Client: Which surface of my target does the binder cover? The target is a ParE-like toxin domain-containing protein from Cyanobacteriota: MKSFATADFWKAYAELSPEIKEQAQKAYQLWQENSLHPSLHFKKVGKNLWSARISGGYRALALKSGDDYYWIWIGNHDEYESFLN

The starting design is an 85-residue minibinder: MKIREIGENYVVAEFRDMSETNDVLLALDRDFERRGHKIGTYVSAEILIKDGRWFLRFYLSKKYKLPGLTPRTFAELLERLAREQ

This is the structural model for those sequences.
């Protein structure tokens, strides 16, 4: 399993506050160690689309391709709900 | 940022943390955009965390080539962009 992050992900990450950036880094490390960790709520939310919890108000989205994950977005809960309709 | 390995079609760089990674990757994206290219066409960046240390392995596309883009010149580009941050 390999993990990648797209340019769109890094652009979204850049808009986060320092506190949320730190939480994202911890969540990413945790996800790589154990994607099934309860605090991540890592789950399928669409065709090939997966969601992870960064904090109470923040989520990240990845596209699964084969056994690999491409993180494409990170942001607040309101924006996340817009992605999912 | 430090270049750790230059392979046949990849470069491994170690970053201090996710924030430094973000700064360098945004600079890299801007550099490609100024030349009329989307970096994702030519380069994929795998995130590797080992013993709490942050590494990215940059894969250069075997299908889509840019003149003058080799693992060595890409590593030199990364070093220049990292210094400018």
């Amino acid at each position: 399993m390999k993990s990648f992050a797209t340019a769109d992900f890094w652009k979204a990450y850049a808009e986060l506050s320092p506190e949320i950036k730190e939480q994202a880094q911890k969540a990413y490390q945790l996800w790589q160690e154990n994607s099934l960790h309860p605090s991540l709520h890592f789950k399928k939310v669409g065709k090939n689309l997966w969601s992870a919890r960064i904090s109470g108000g923040y989520r990240a989205l990845a596209l699964k391709s084969g056994d690999d994950y491409y993180w494409i977005w990170i942001g607040n809960h309101d924006e996340y709900e817009s992605f999912l309709n | 940022m430090k270049i750790r390995e230059i392979g046949e079609n990849y470069v491994v760089a170690e970053f201090r943390d996710m924030s430094e990674t973000n700064d360098v990757l945004l600079a890299l994206d801007r550099d490609f955009e100024r030349r009329g290219h989307k970096i994702g066409t030519y380069v994929s960046a795998e995130i590797l965390i080992k013993d709490g240390r942050w590494f990215l392995r940059f894969y250069l596309s075997k299908k889509y080539k840019l003149p003058g883009l080799t693992p060595r010149t890409f590593a030199e580009l990364l070093e220049r962009l990292a210094r400018e941050q």

Consultant: It covers the target's opening strand, Lys2 to Ala5, and a helical surface including Trp10, Lys11, Tyr13, Gln25, Tyr28 and Gln32. The binder's first helix lies over Trp10, while its third strand pairs with the target's strand. All structures and binding changes here are computed from predicted interfaces, and none is measured.

Client: Should I prioritize methionine in place of Leu26 when choosing which binders to make?

Consultant: No particular reason; predicted binding is about unchanged. On the binder's first helix, either side chain rests against target Trp10 and Lys11. Flexible, nonpolar methionine seems to do leucine's job, so the starting design stays.

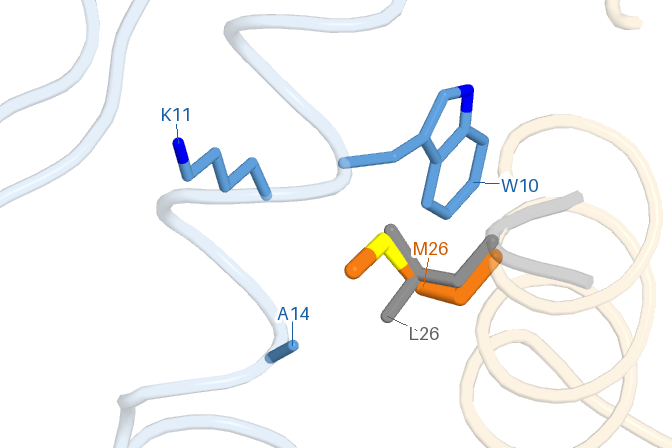
Methionine (orange) in place of binder Leu26 (gray), with target Trp10, Lys11 and Ala14 in blue. Only one of the repeated predictions is pictured each time, with dashes for its possible hydrogen bonds; only those that persist from model to model count as bonds in the text.

Client: With isoleucine in place of Met18 and lysine in place of Asp29, does the binder become less sticky?

Consultant: Yes, far less sticky in the prediction. In the starting helix, Met18 nestles among target Phe9, Trp10, Tyr13 and Gln25, and Asp29 forms a salt bridge with target Lys11. The mutant has no reliable placement. Charge repulsion or a poorly fitting branched side chain could be responsible, but their effects can't be separated.

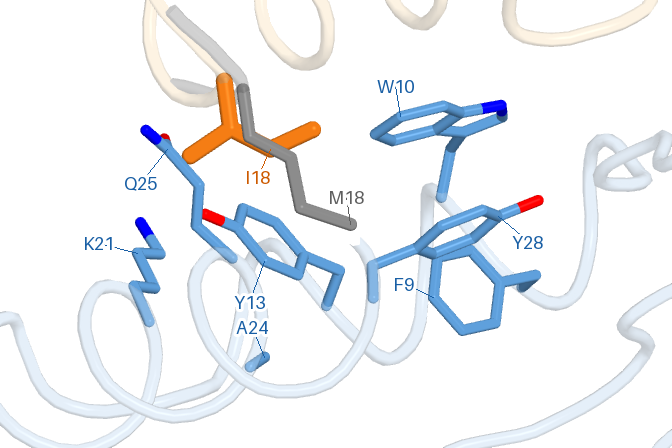
Isoleucine in place of binder Met18, overlaid on the earlier pose near target Phe9, Trp10, Tyr13 and Gln25.

Client: Does valine in place of binder Ile47 confer improved recognition of the target?

Consultant: Yes, predicted recognition improves, making this the best design so far. This third-strand residue keeps its backbone hydrogen bonds to target Ser3 and Gln32 and its contact with Tyr28, but stops touching Trp10. Perhaps the smaller side chain lets the paired strands settle more comfortably, though the contacts alone don't explain the gain.

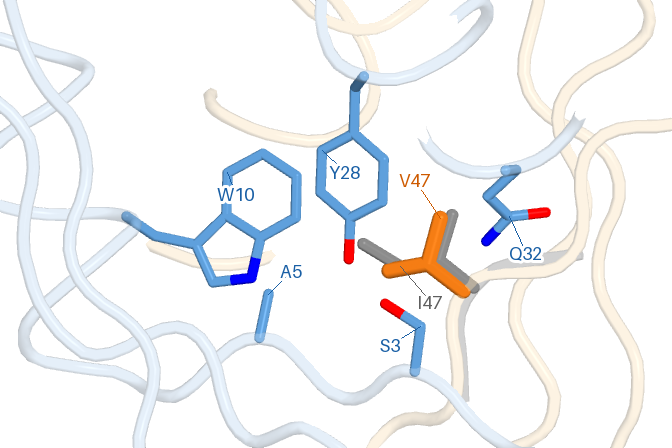
Valine in place of binder Ile47, with target Ser3, Trp10, Tyr28 and Gln32.

Client: Histidine in place of binder Glu46: keep or toss, binding-wise?

Consultant: Toss; modelled binding worsens sharply. The glutamate, on the third strand, lies against target Lys2 and Phe4, and with histidine no dependable complex emerges. Losing a negative charge beside that lysine is a plausible cause.

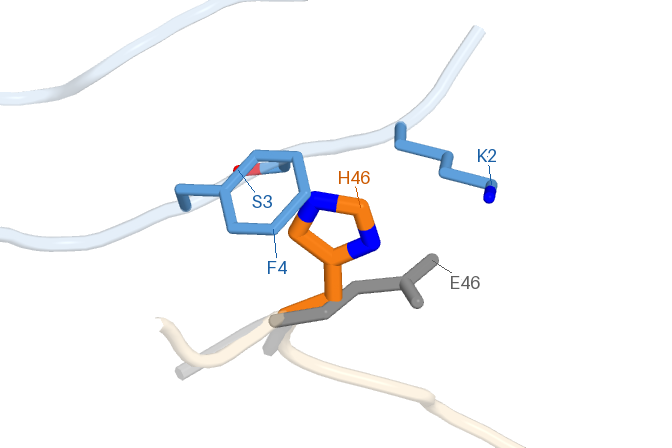
Histidine in place of binder Glu46, overlaid on the earlier pose near target Lys2, Ser3 and Phe4.

Client: Is the effect on affinity positive, negative, or null when the binder has proline in place of Leu26 and phenylalanine in place of Leu48?

Consultant: Strongly negative, by prediction. Leu26 leans on target Trp10 and Lys11, whereas third-strand Leu48 only grazes target Gln32. The mutant's position is too uncertain to read new contacts. Proline tends to break helices, so I suspect it, but the phenylalanine may contribute.

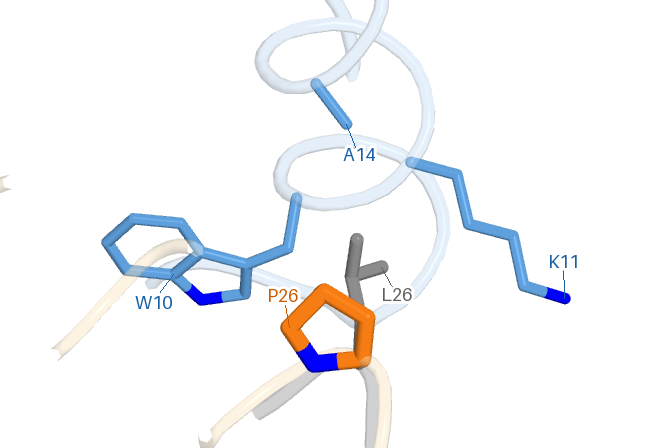
Proline in place of binder Leu26, overlaid on the earlier pose near target Trp10, Lys11 and Ala14.

Client: What's the binding verdict on tyrosine in place of binder Leu26?

Consultant: Unfavorable: much weaker predicted binding. Leucine's fit against target Trp10 and Lys11 gives way to an uncertain arrangement. Since methionine is tolerated here, the spot probably accepts a pliable nonpolar chain but not a bulky, rigid ring.

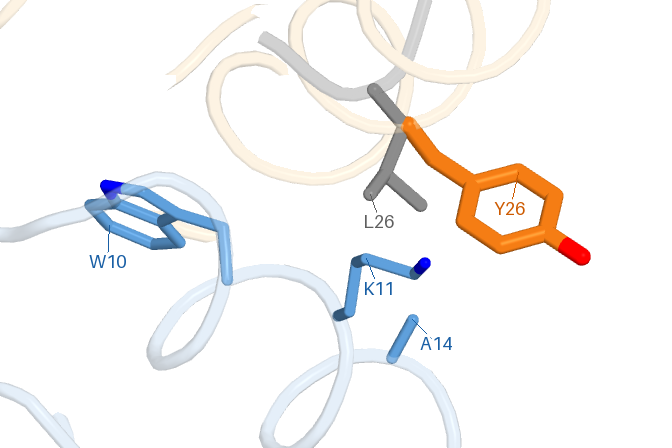
Tyrosine in place of binder Leu26, with target Trp10, Lys11 and Ala14.

Client: Should I prioritize asparagine in place of binder Ser19?

Consultant: Yes; computed binding rises, and the change joins Val47 in the best design so far. Serine, on the first helix, only brushes target Tyr13 and Gln25. Asparagine makes a hydrogen bond to Tyr13, presumably because its amide reaches farther.

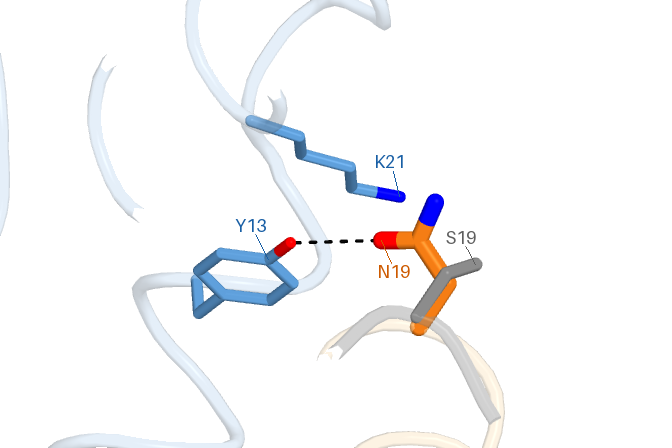
Asparagine in place of binder Ser19, with target Tyr13 and Lys21.

Client: With leucine in place of Glu46, does the binder become less sticky?

Consultant: Yes, it's expected to be less sticky. Leucine still touches target Lys2 and Phe4. Elsewhere, binder Tyr59 loses contact with target Phe4, while binder Trp54 picks up target Trp10. Together with the histidine result, this suggests that glutamate's charge matters beyond filling the space.

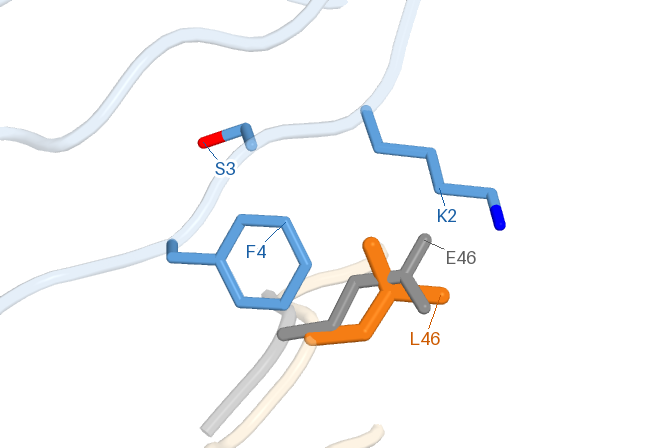
Leucine in place of binder Glu46, with target Lys2, Ser3 and Phe4.

Client: Does methionine in place of binder Asp17 improve recognition?

Consultant: No, predicted recognition worsens greatly. This loop aspartate hardly reaches target Gln25, yet the mutant finds no convincing placement. Direct contacts don't account for that.

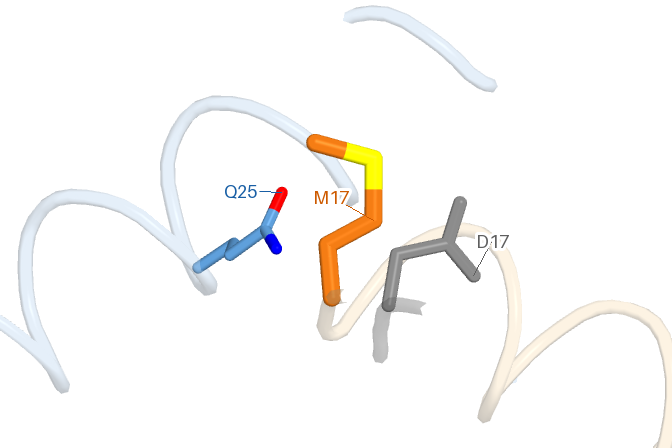
Methionine in place of binder Asp17, with target Gln25.

Client: Glutamine in place of binder Asp17: keep or toss?

Consultant: Toss; computed binding is again far worse. A marginal contact with target Gln25 gives way to an unreliable complex, even with a polar replacement. Aspartate often caps the start of a helix, and this one sits just before the binder's first, so both mutants may lose structural support.

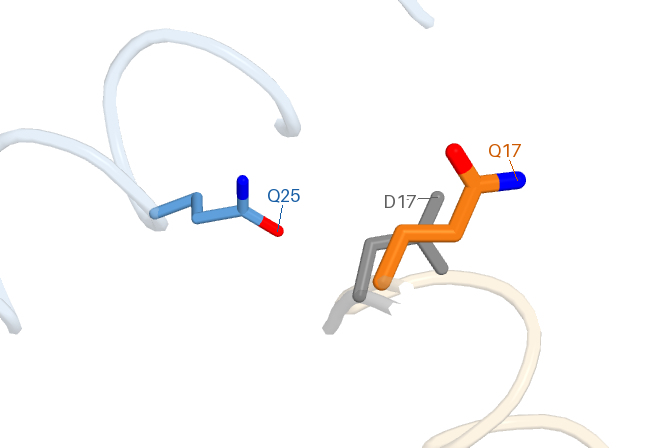
Glutamine in place of binder Asp17, with target Gln25.

Client: With alanine in place of Thr21 and tyrosine in place of Leu25, is the effect on the binder's affinity positive, negative, or null?

Consultant: Positive, as predicted, and both enter the best design so far. Both helix positions still touch target Trp10, and tyrosine also lies against target Ala7 and hydrogen-bonds to its backbone. Binder Leu56 now meets Trp10, while binder Asn19 and Tyr59 gain hydrogen bonds to target Gln25 and Lys2, respectively. Tyrosine's reach and hydroxyl offer a likely explanation, but neither change is tested alone.

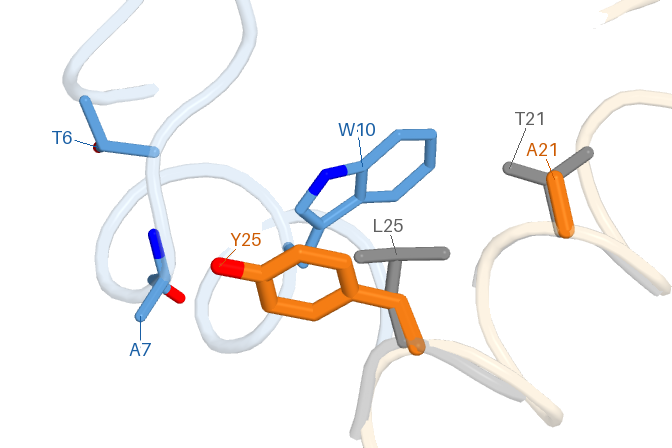
Tyrosine in place of binder Leu25 and alanine in place of Thr21, with target Thr6, Ala7 and Trp10.

Client: What's the binding verdict on valines in place of binder Met18 and Tyr59?

Consultant: Indifferent: no real predicted change, so neither is carried forward. Val18 keeps target Trp10, Tyr13 and Gln25 but loses Phe9, Tyr28 and the backbone bond to Gln25. On the fourth strand, Val59 gives up target Lys2 and Phe4. Binder Asn19 and Ile49 also lose hydrogen bonds, while Val47 gains one to target Tyr28. The contacts don't explain why these losses cost so little.

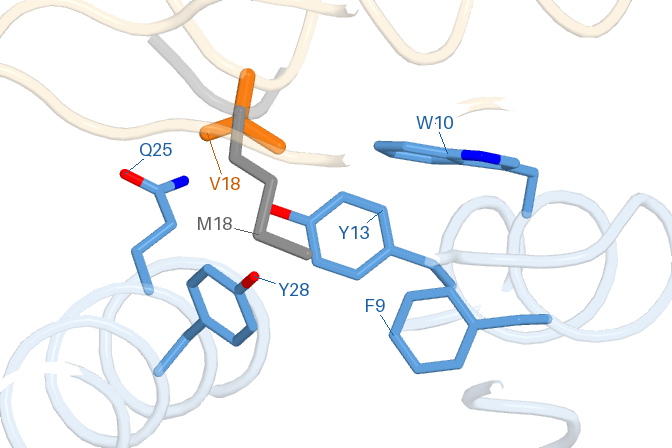
Valine in place of binder Met18, with target Phe9, Trp10, Tyr13, Gln25 and Tyr28.

Client: Should I prioritize glutamate in place of binder Ile49?

Consultant: No particular reason; modelled binding is about the same, so isoleucine stays. This third-strand position trades packing against target Tyr28 and Gln32 for a hydrogen bond to Gln29, keeping its backbone bond to Gln32. The polar gain may offset the lost packing, as may binder Val47's added contacts with target Trp10 and Tyr28.

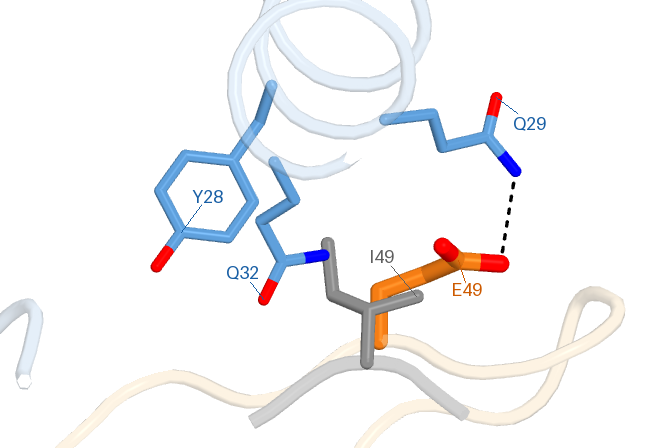
Glutamate in place of binder Ile49, with target Tyr28, Gln29 and Gln32.

Client: With methionine in place of Ala21, does the binder become less sticky?

Consultant: No, it's predicted to be about equally sticky, and alanine stays. Either residue touches target Trp10 from the helix. Binder Glu33 gains a salt bridge with target Lys11, but binder Asn19, Tyr25 and Ile49 lose hydrogen bonds. The extra bulk seems to rearrange contacts without net benefit.

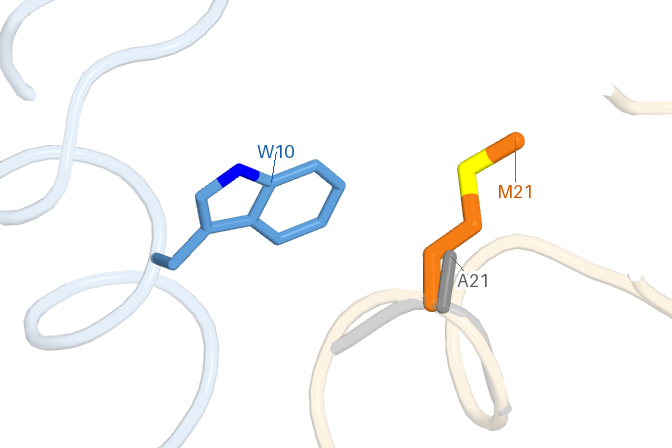
Methionine in place of binder Ala21, with target Trp10.

Client: Does valine in place of binder Asn22 improve recognition?

Consultant: No, computed recognition worsens. Valine still sits against target Trp10, Tyr13 and Ala14, but lacks asparagine's hydrogen bond to the Trp10 backbone, and binder Tyr25 loses its bond to target Ala7. Valine branches close to the backbone and suits helices poorly, so its shape may be the trouble.

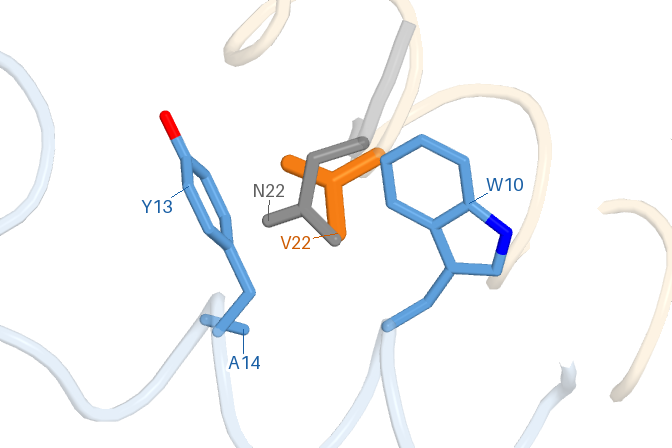
Valine in place of binder Asn22, with target Trp10, Tyr13 and Ala14.

Client: Alanine in place of binder Asn22, with glutamate in place of Arg30: keep or toss?

Consultant: Either; predicted binding is essentially unaffected, and the best design so far stands. Alanine touches target Trp10 and Tyr13, giving up Ala14 and the backbone bond. Position 30, on the same helix, has no lasting target contact either way, though binder Glu33 gains a salt bridge with target Lys11. Asparagine's bond thus looks dispensable here: alanine may suit the helix better than valine, or the second change may compensate.

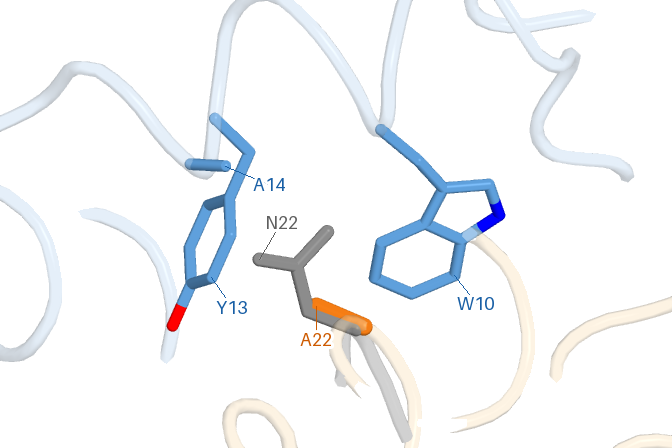
Alanine in place of binder Asn22, with target Trp10, Tyr13 and Ala14.

Client: Which design comes out best overall?

Consultant: The one carrying Asn19, Ala21, Tyr25 and Val47. Its predicted binding is far better than the start's, with a confidently modelled interface: MKIREIGENYVVAEFRDMNEANDVYLALDRDFERRGHKIGTYVSAEVLIKDGRWFLRFYLSKKYKLPGLTPRTFAELLERLAREQ

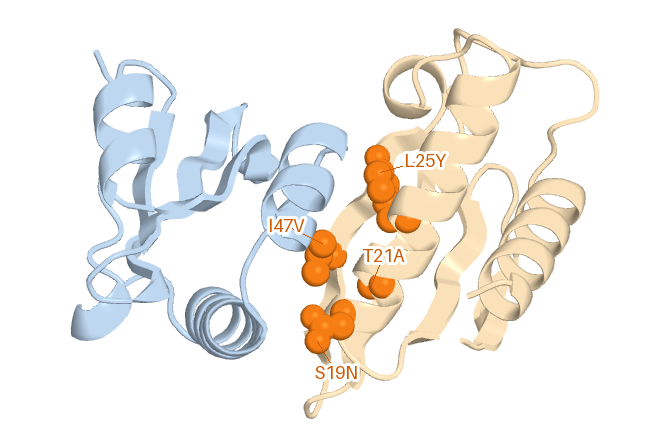
The final complex, with the target pale blue, the binder pale orange and side chains that differ from the start as orange spheres.

Client: What does this target want from a binder?

Consultant: The predictions favor a helix that surrounds target Trp10 with packing and hydrogen bonds. On the binder, that means tyrosine at 25 paired with alanine or methionine at 21, asparagine at 19 and 22, and leucine or methionine at 26. Binder Met18 adds nonpolar contact, and Asp29 complements target Lys11. Along the binder's pairing strand, they favor glutamate at 46 near target Lys2 and compact valine at 47, while 49 accepts isoleucine or glutamate.

They also favor keeping binder Asp17, despite its slight contact, and avoiding tyrosine at 26, valine at 22, and histidine or leucine at 46. Proline at 26 and lysine at 29 look risky too, though each appears only alongside another change.